Scientist: The target is a DUF3870 domain-containing protein from Actinomycetes: MYGDDRIQQVLRNPRVVLVSGYARLPDSVASHSQYQRLGVVLAVDTADGRVVAADTTLLTELARDFFRALVEGESVTEDVAELVRRVQTRYAGQSGAALTTALRRCLETYVQLREGDQLPADPGVGQEARP

The starting nanobody, numbered sequentially like the target, is: QVQLQESGGGLVQAGGSLRLSCAKSGRSRGIVTMGWFRQAPGKEREFVAAIGLLQDTTNYADSVKGRFTILRDKGMNTAYLQMNSLEPEDTAVYYCAASQSLKPRREDFLFWGQGTQVTVSS

Predicted complex (target, then binder):
């Protein structure tokens, strides 16, 4: 079975949502006239919180494939810190801080979607409180 | 099961500083917020500070703003409470707490540590 057919079938599933996060690259290029940004996207099956596909704007295919191998199949709802830590410890490049920041922003977006789906439809009722 | 363990409590003179740590261990269970509460003798437990682990947003009780700072480690397993300019009124048992909500209400903190005593002498 080729992965392209499986990916397209998974992505067409209406349970799957795409979340994205971006971060500025904090190394030398941030001071130039053109800002460089690192993007992470995750396709998440909302039934179980598992990453069914992932991609990044890392420059090399090996780096993108390595990121996919770290996060695909993993739950974004079971151990959020472990997922972030895995990427932090396994990606030793200078873009590592930006990669983990972009990943955290993806995860924040997913949790926001899930909390919104779980809230009553009653307008004007704030369900989240300040700590 | 997630476990929260506080450390760093103790006796300090008024005007002094203390840093509390809370280590989260075990399965995270979707925890995305960590915070601190405190309870003085004969009083109800009150909110002190919280930090969002994904977004790094912080929130503080008015009584500690400008004096206390909540921080986290890069691995998202430890929260710290830096307490400066301590006053005798800060004397309490400090509890670490955690929530699966991004902006938790008090009742959304479902995981609690055992507490660490902070005593501020005049």
């Amino acid at each position: 079975m080729y992965g392209d057919d499986r990916i397209q079938q998974v992505l067409r599933n209406p349970r799957v949502v795409l979340v994205s996060g971006y971060a500025r690259l904090p190394d030398s290029v941030a001071s130039h006239s053109q800002y460089q940004r690192l993007g992470v996207v995750l396709a998440v099956d909302t039934a179980d919180g598992r990453v069914v596909a992932a991609d990044t704007t890392l420059l090399t295919e090996l780096a993108r494939d390595f990121f996919r191998a770290l996060v695909e199949g993993e739950s974004v709802t079971e151990d959020v810190a472990e997922l972030v830590r895995r990427v932090q410890t396994r990606y030793a490049g200078q873009s590592g801080a930006a990669l983990t920041t972009a990943l955290r922003r993806c995860l924040e977006t997913y949790v926001q979607l899930r909390e919104g789906d779980q809230l009553p439809a009653d307008p004007g009722v704030g369900q989240e409180a300040r700590p | 099961q997630v476990q929260l363990q506080e450390s760093g409590g103790g006796l300090v003179q008024a005007g002094g500083s203390l840093r509390l740590s809370c280590a989260k261990s075990g399965r995270s269970r979707g925890i995305v917020t960590m915070g601190w509460f405190r309870q003085a003798p004969g009083k109800e437990r009150e909110f002190v500070a919280a930090i969002g682990l994904l977004q790094d947003t912080t929130n503080y009780a008015d009584s500690v703003k400008g004096r206390f700072t909540i921080l986290r480690d890069k691995g998202m397993n430890t929260a710290y409470l830096q307490m400066n300019s301590l006053e005798p009124e800060d004397t309490a048992v400090y509890y670490c707490a955690a929530s699966q909500s991004l902006k938790p209400r008090r009742e959304d903190f479902l995981f609690w540590g055992q507490g660490t005593q902070v005593t501020v002498s005049s």

Colleague: All structures and effects on binding here are computed predictions, not laboratory measurements.

Scientist: Is the Val32Leu/Asn59Ser candidate worse at binding than the starting nanobody?

Colleague: Yes, it is predicted to be far worse. Originally, Val32 in CDR1 grazes the target's Val111, and Asn59 in CDR2 grazes its Pro131. The candidate cannot be placed reliably, and such light contacts don't explain the drop.

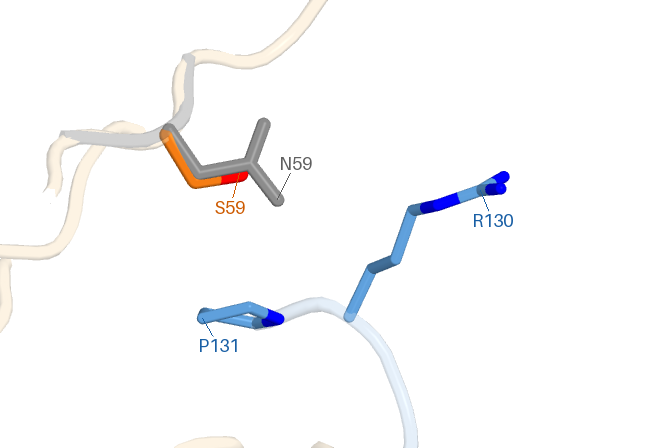
Asn59Ser overlaid on the earlier pose, with the old side chain gray, the new one orange, and target Arg130 and Pro131 blue. Each close-up shows one of several predicted models, with close polar atoms joined by dashes; the text counts only contacts that most of the models share.

Scientist: Does Gln55Leu/Asp56Glu show enhanced affinity over the start?

Colleague: Yes, predicted affinity is enhanced, making this the running best. In CDR2, Gln55 only brushes the target, whereas Leu55 rests against its Arg104, Arg105 and Glu108. Glu56 loses Asp56's salt bridge to target Arg104. As the pose shifts, binder Val32 gains target Val80, and binder Met76 leaves Arg104. Leucine may suit the hydrocarbon stems of those charged side chains, though neither replacement is tested alone.

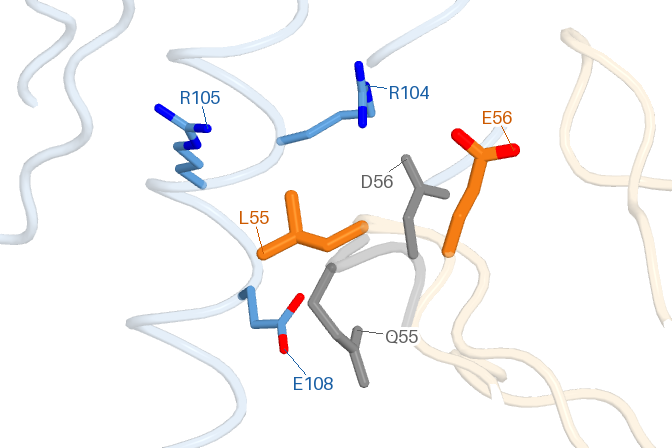
Gln55Leu/Asp56Glu beside target Arg104, Arg105 and Glu108.

Scientist: Is Ser28His/Ile31Thr a weaker or stronger partner?

Colleague: Much weaker, the prediction suggests. In CDR1, His28 keeps serine's contact with target Asp79, but Thr31 loses isoleucine's light touch on target Val80. The nanobody shifts, separating its Val32 from Val80 and breaking its Arg27 salt bridge to target Glu78.

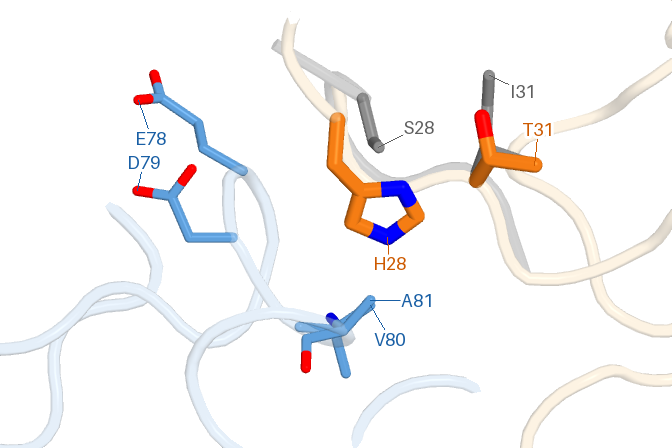
Ser28His/Ile31Thr beside target Glu78, Asp79 and Val80.

Scientist: How would you describe the impact of Ile31Ser/Leu54Lys on binding?

Colleague: Strongly negative in the prediction, with no dependable pose. Binder Ile31 contributes little contact, but Leu54 nestles among target Val80, Arg104, Leu107 and Glu108. A positive charge probably suits that partly greasy patch poorly, although Ser31 may share the blame.

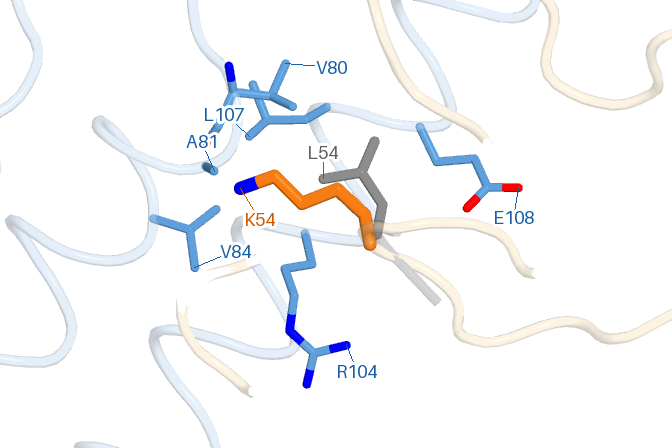
Leu54Lys overlaid on the earlier pose, near target Val80, Arg104, Leu107 and Glu108.

Scientist: Is Val32Ser/Ser101Tyr predicted to bind more strongly?

Colleague: No, far more weakly, and its placement is uncertain. In the running best, Val32 lies against target Val80 and Val111, while Ser101 in CDR3 hydrogen-bonds to target Glu115. Serine may sacrifice the hydrophobic contact, and tyrosine may be too long to preserve the bond.

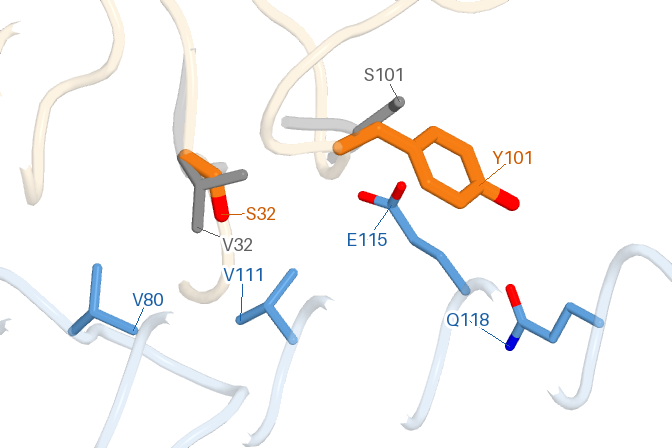
Val32Ser/Ser101Tyr overlaid on the earlier pose, near target Val80, Val111 and Glu115.

Scientist: Is Ser28Pro/Gly30Pro worse at binding than the running best?

Colleague: Yes, it is modelled as worse. Pro28 still meets target Asp79. Gly30's backbone hydrogen bonds to target Thr77 and Glu78 give way to simple contact with Thr77, plausibly because proline lacks an amide hydrogen and restricts the loop. The binder's Arg27 salt bridge also goes.

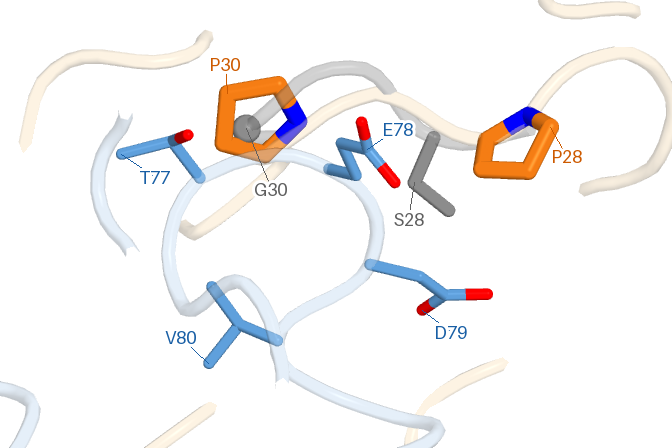
Ser28Pro/Gly30Pro beside target Thr77, Glu78 and Asp79.

Scientist: Does Leu55Phe enhance affinity?

Colleague: No, computed affinity is greatly diminished. Phenylalanine meets the same target residues as leucine, Arg104, Arg105 and Glu108, so the contacts don't explain the loss. The pose shifts, perhaps because the rigid ring fits less comfortably.

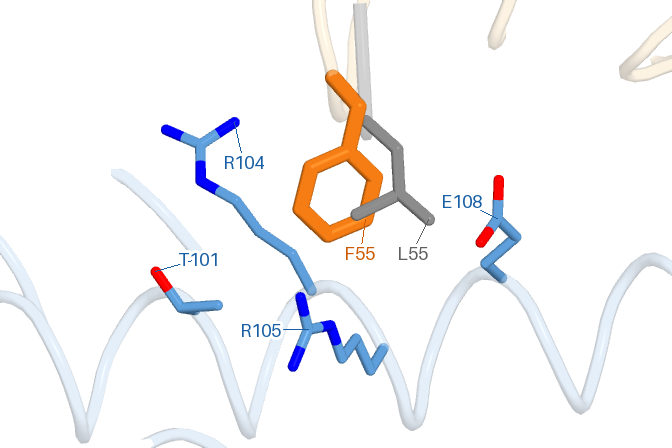
Leu55Phe beside target Arg104, Arg105 and Glu108.

Scientist: Does Arg27His/Leu54Trp make a weaker or stronger partner?

Colleague: A far weaker one is predicted, without a trustworthy pose. Histidine, shorter and mostly neutral, is unlikely to keep Arg27's salt bridge to target Glu78. Tryptophan may overfill Leu54's place by target Val80 and Leu107. Either could be responsible.

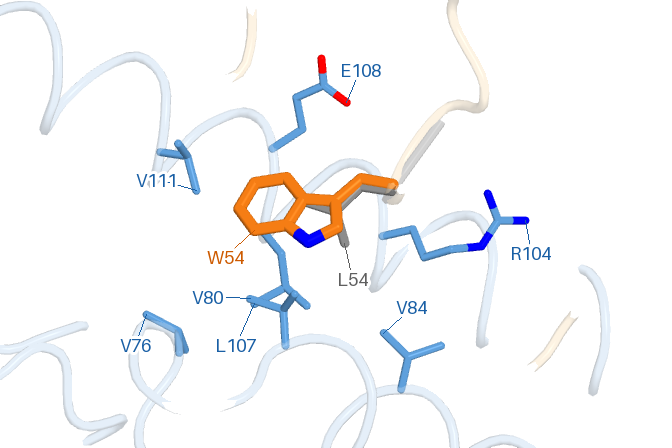
Leu54Trp overlaid on the earlier pose, near target Val80, Arg104 and Leu107.

Scientist: What impact does Leu102Thr/Leu110Ala have on binding?

Colleague: A positive one, by prediction, and it becomes the running best. In CDR3, Thr102 retains leucine's contacts with target Glu108, Val111 and Gln112 and its backbone hydrogen bond to Glu115, while its hydroxyl adds another bond to that glutamate. This may outweigh the loss of the binder's Arg27 salt bridge. Binder position 110 has no lasting contact either way, but could matter indirectly.

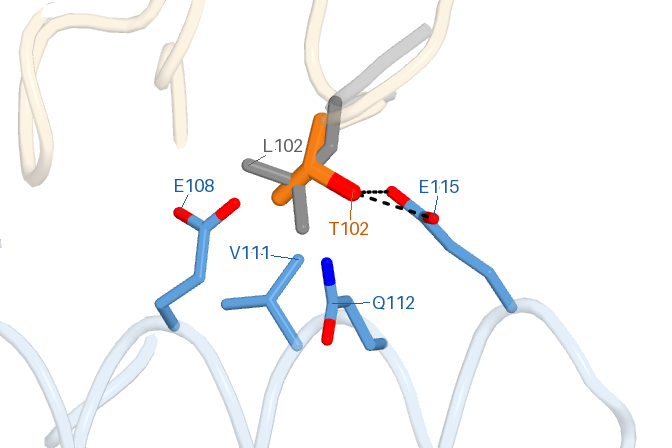
Leu102Thr beside target Glu108, Val111, Gln112 and Glu115.

Scientist: Is Leu55Asn/Ser101Thr expected to bind more strongly?

Colleague: No, much more weakly. Asn55 hydrogen-bonds to target Glu108 but gives up leucine's packing against Arg104 and Arg105. Thr101 loses serine's bond to target Glu115, and binder Ser28, Val32 and Thr102 each lose a contact. One new polar bond apparently cannot compensate.

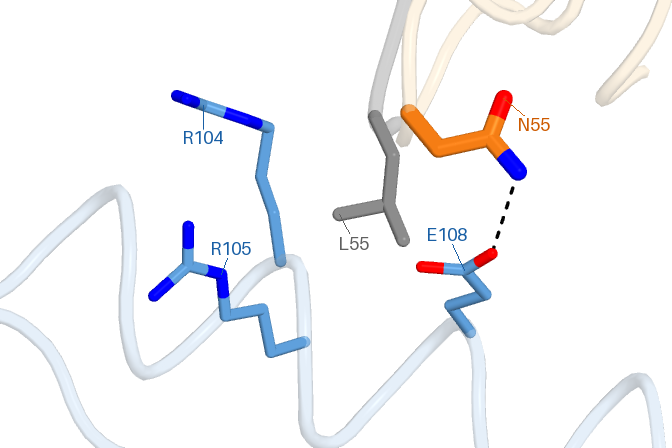
Leu55Asn beside target Arg104, Arg105 and Glu108.

Scientist: Is Arg29Asn worse at binding than the running best?

Colleague: No, it is predicted to be better, and is carried forward. Arg29 in CDR1 forms a backbone hydrogen bond with target Glu78, which Asn29 merely skims. Binder Gly30 also loses its bond to target Thr77, so the contacts leave this gain unexplained.

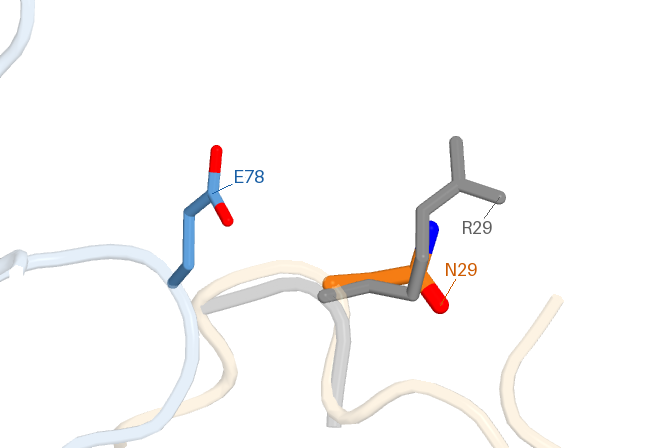
Arg29Asn beside target Glu78.

Scientist: Does Asn29Lys/Ala110Leu show enhanced affinity?

Colleague: No, modelled affinity is diminished. Binder Lys29 and Gly30 regain the backbone bonds to target Glu78 and Thr77, while the restored Leu110 makes no steady contact. More hydrogen bonds need not mean a better design.

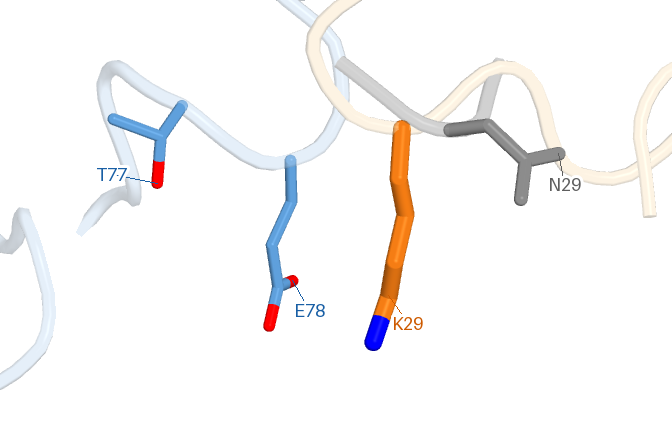
Asn29Lys near target Thr77 and Glu78, with the old binder overlaid on the new pose.

Scientist: Is Ser28Val/Asn29Phe a weaker or stronger partner?

Colleague: Weaker, as computed. Val28 keeps the contact with target Asp79, and Phe29 leans on target Glu78 and bonds to its backbone. However, the binder's framework Met76 leaves target Val80. Arginine, lysine and phenylalanine at 29 all make that backbone bond, and all those designs trail their asparagine counterparts, so this arrangement may carry a cost.

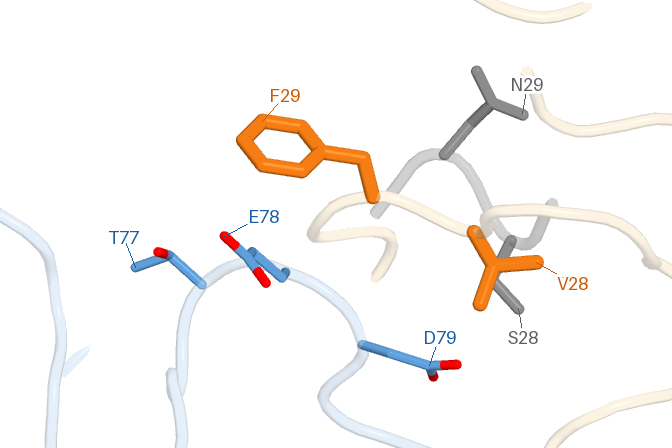
Ser28Val/Asn29Phe beside target Thr77, Glu78 and Asp79.

Scientist: How would you describe the impact of Thr102Asp/Lys103Arg?

Colleague: Sharply negative for predicted binding, with no reliable pose. Binder Lys103 hardly reaches the target, but Thr102 sits against its Glu108 and Glu115. Aspartate would remove a hydrogen-bond donor and probably repel both, though Arg103 could contribute too.

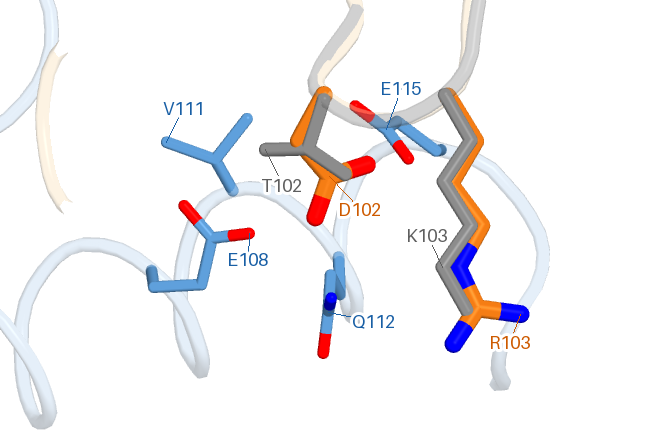
Thr102Asp/Lys103Arg overlaid on the earlier pose, near target Glu108, Gln112 and Glu115.

Scientist: Is Gly30Met/Thr102Leu predicted to bind more strongly?

Colleague: No, far more weakly. Met30 reaches target Val76, Thr77, Tyr110 and Val111, and its backbone bonds to Thr77 instead of Glu78. Leu102 loses threonine's side-chain bond to target Glu115. Binder Ser28 and Val32 lose contacts too, suggesting that methionine's bulk displaces CDR1.

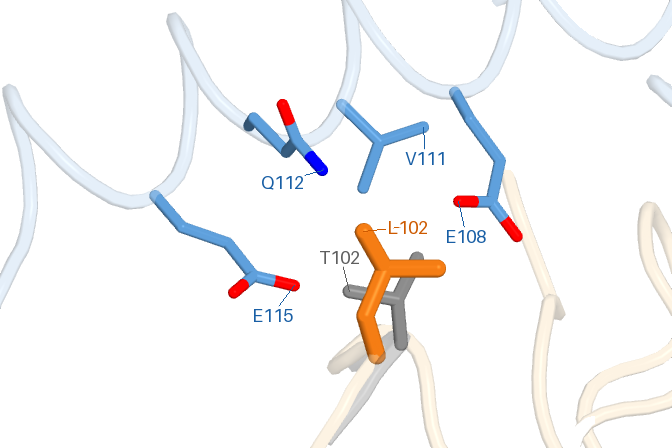
Thr102Leu beside target Glu108, Val111, Gln112 and Glu115.

Scientist: Is Ser28Ala worse at binding than the running best?

Colleague: No, it is predicted to be about equivalent, so serine stays. Alanine also rests against target Asp79, suggesting that the hydroxyl is dispensable.

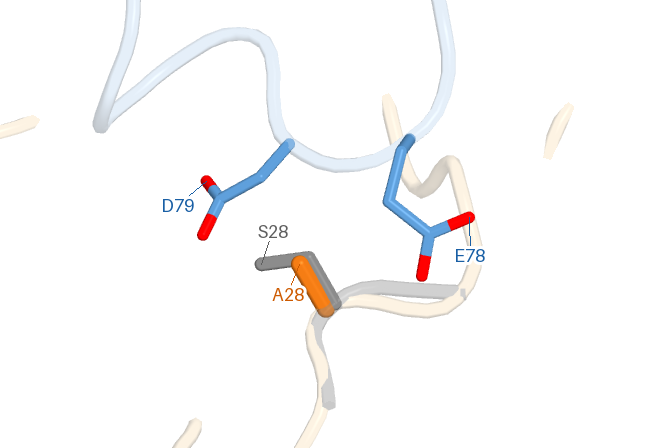
Ser28Ala beside target Glu78 and Asp79.

Scientist: Which design is best overall?

Colleague: The one carrying Arg29Asn/Gln55Leu/Asp56Glu/Leu102Thr/Leu110Ala, predicted to bind far better than the start through a confidently modelled interface: QVQLQESGGGLVQAGGSLRLSCAKSGRSNGIVTMGWFRQAPGKEREFVAAIGLLLETTNYADSVKGRFTILRDKGMNTAYLQMNSLEPEDTAVYYCAASQSTKPRREDFAFWGQGTQVTVSS

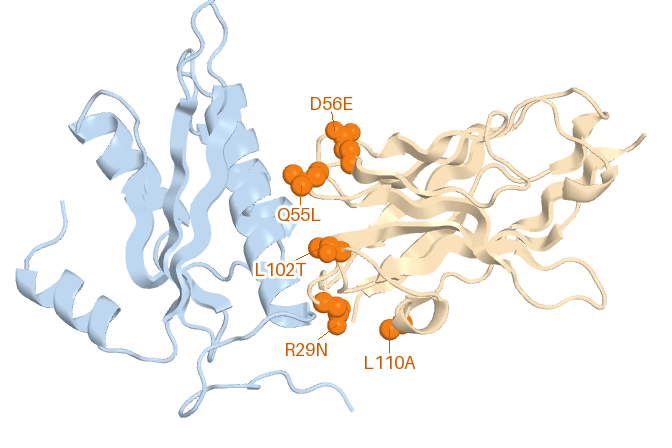
The final complex, with the target pale blue, the binder pale orange, and side chains that differ from the start as orange spheres.

Scientist: What does this target want from a binder?

Colleague: The predictions favor moderately sized aliphatic side chains: binder Val32 against target Val80 and Val111, binder Leu54 by target Val80 and Leu107, and binder Leu55 across target Arg104, Arg105 and Glu108. Framework Met76, never varied, covers target Val80, Ala81 and Val84. They also favor small hydroxyl donors, Ser101 and Thr102, facing target Glu115. In CDR1, they prefer Asn29 and a Gly30 bonded to the backbone of target Glu78, with serine or alanine at 28.

They disfavor phenylalanine at binder position 55. Less certainly, since these replacements come in pairs, they suggest avoiding charge or extra bulk at 54, proline or methionine at 30, polar residues at 31, 32 or 55, larger residues at 32 or 101, and an acid at 102.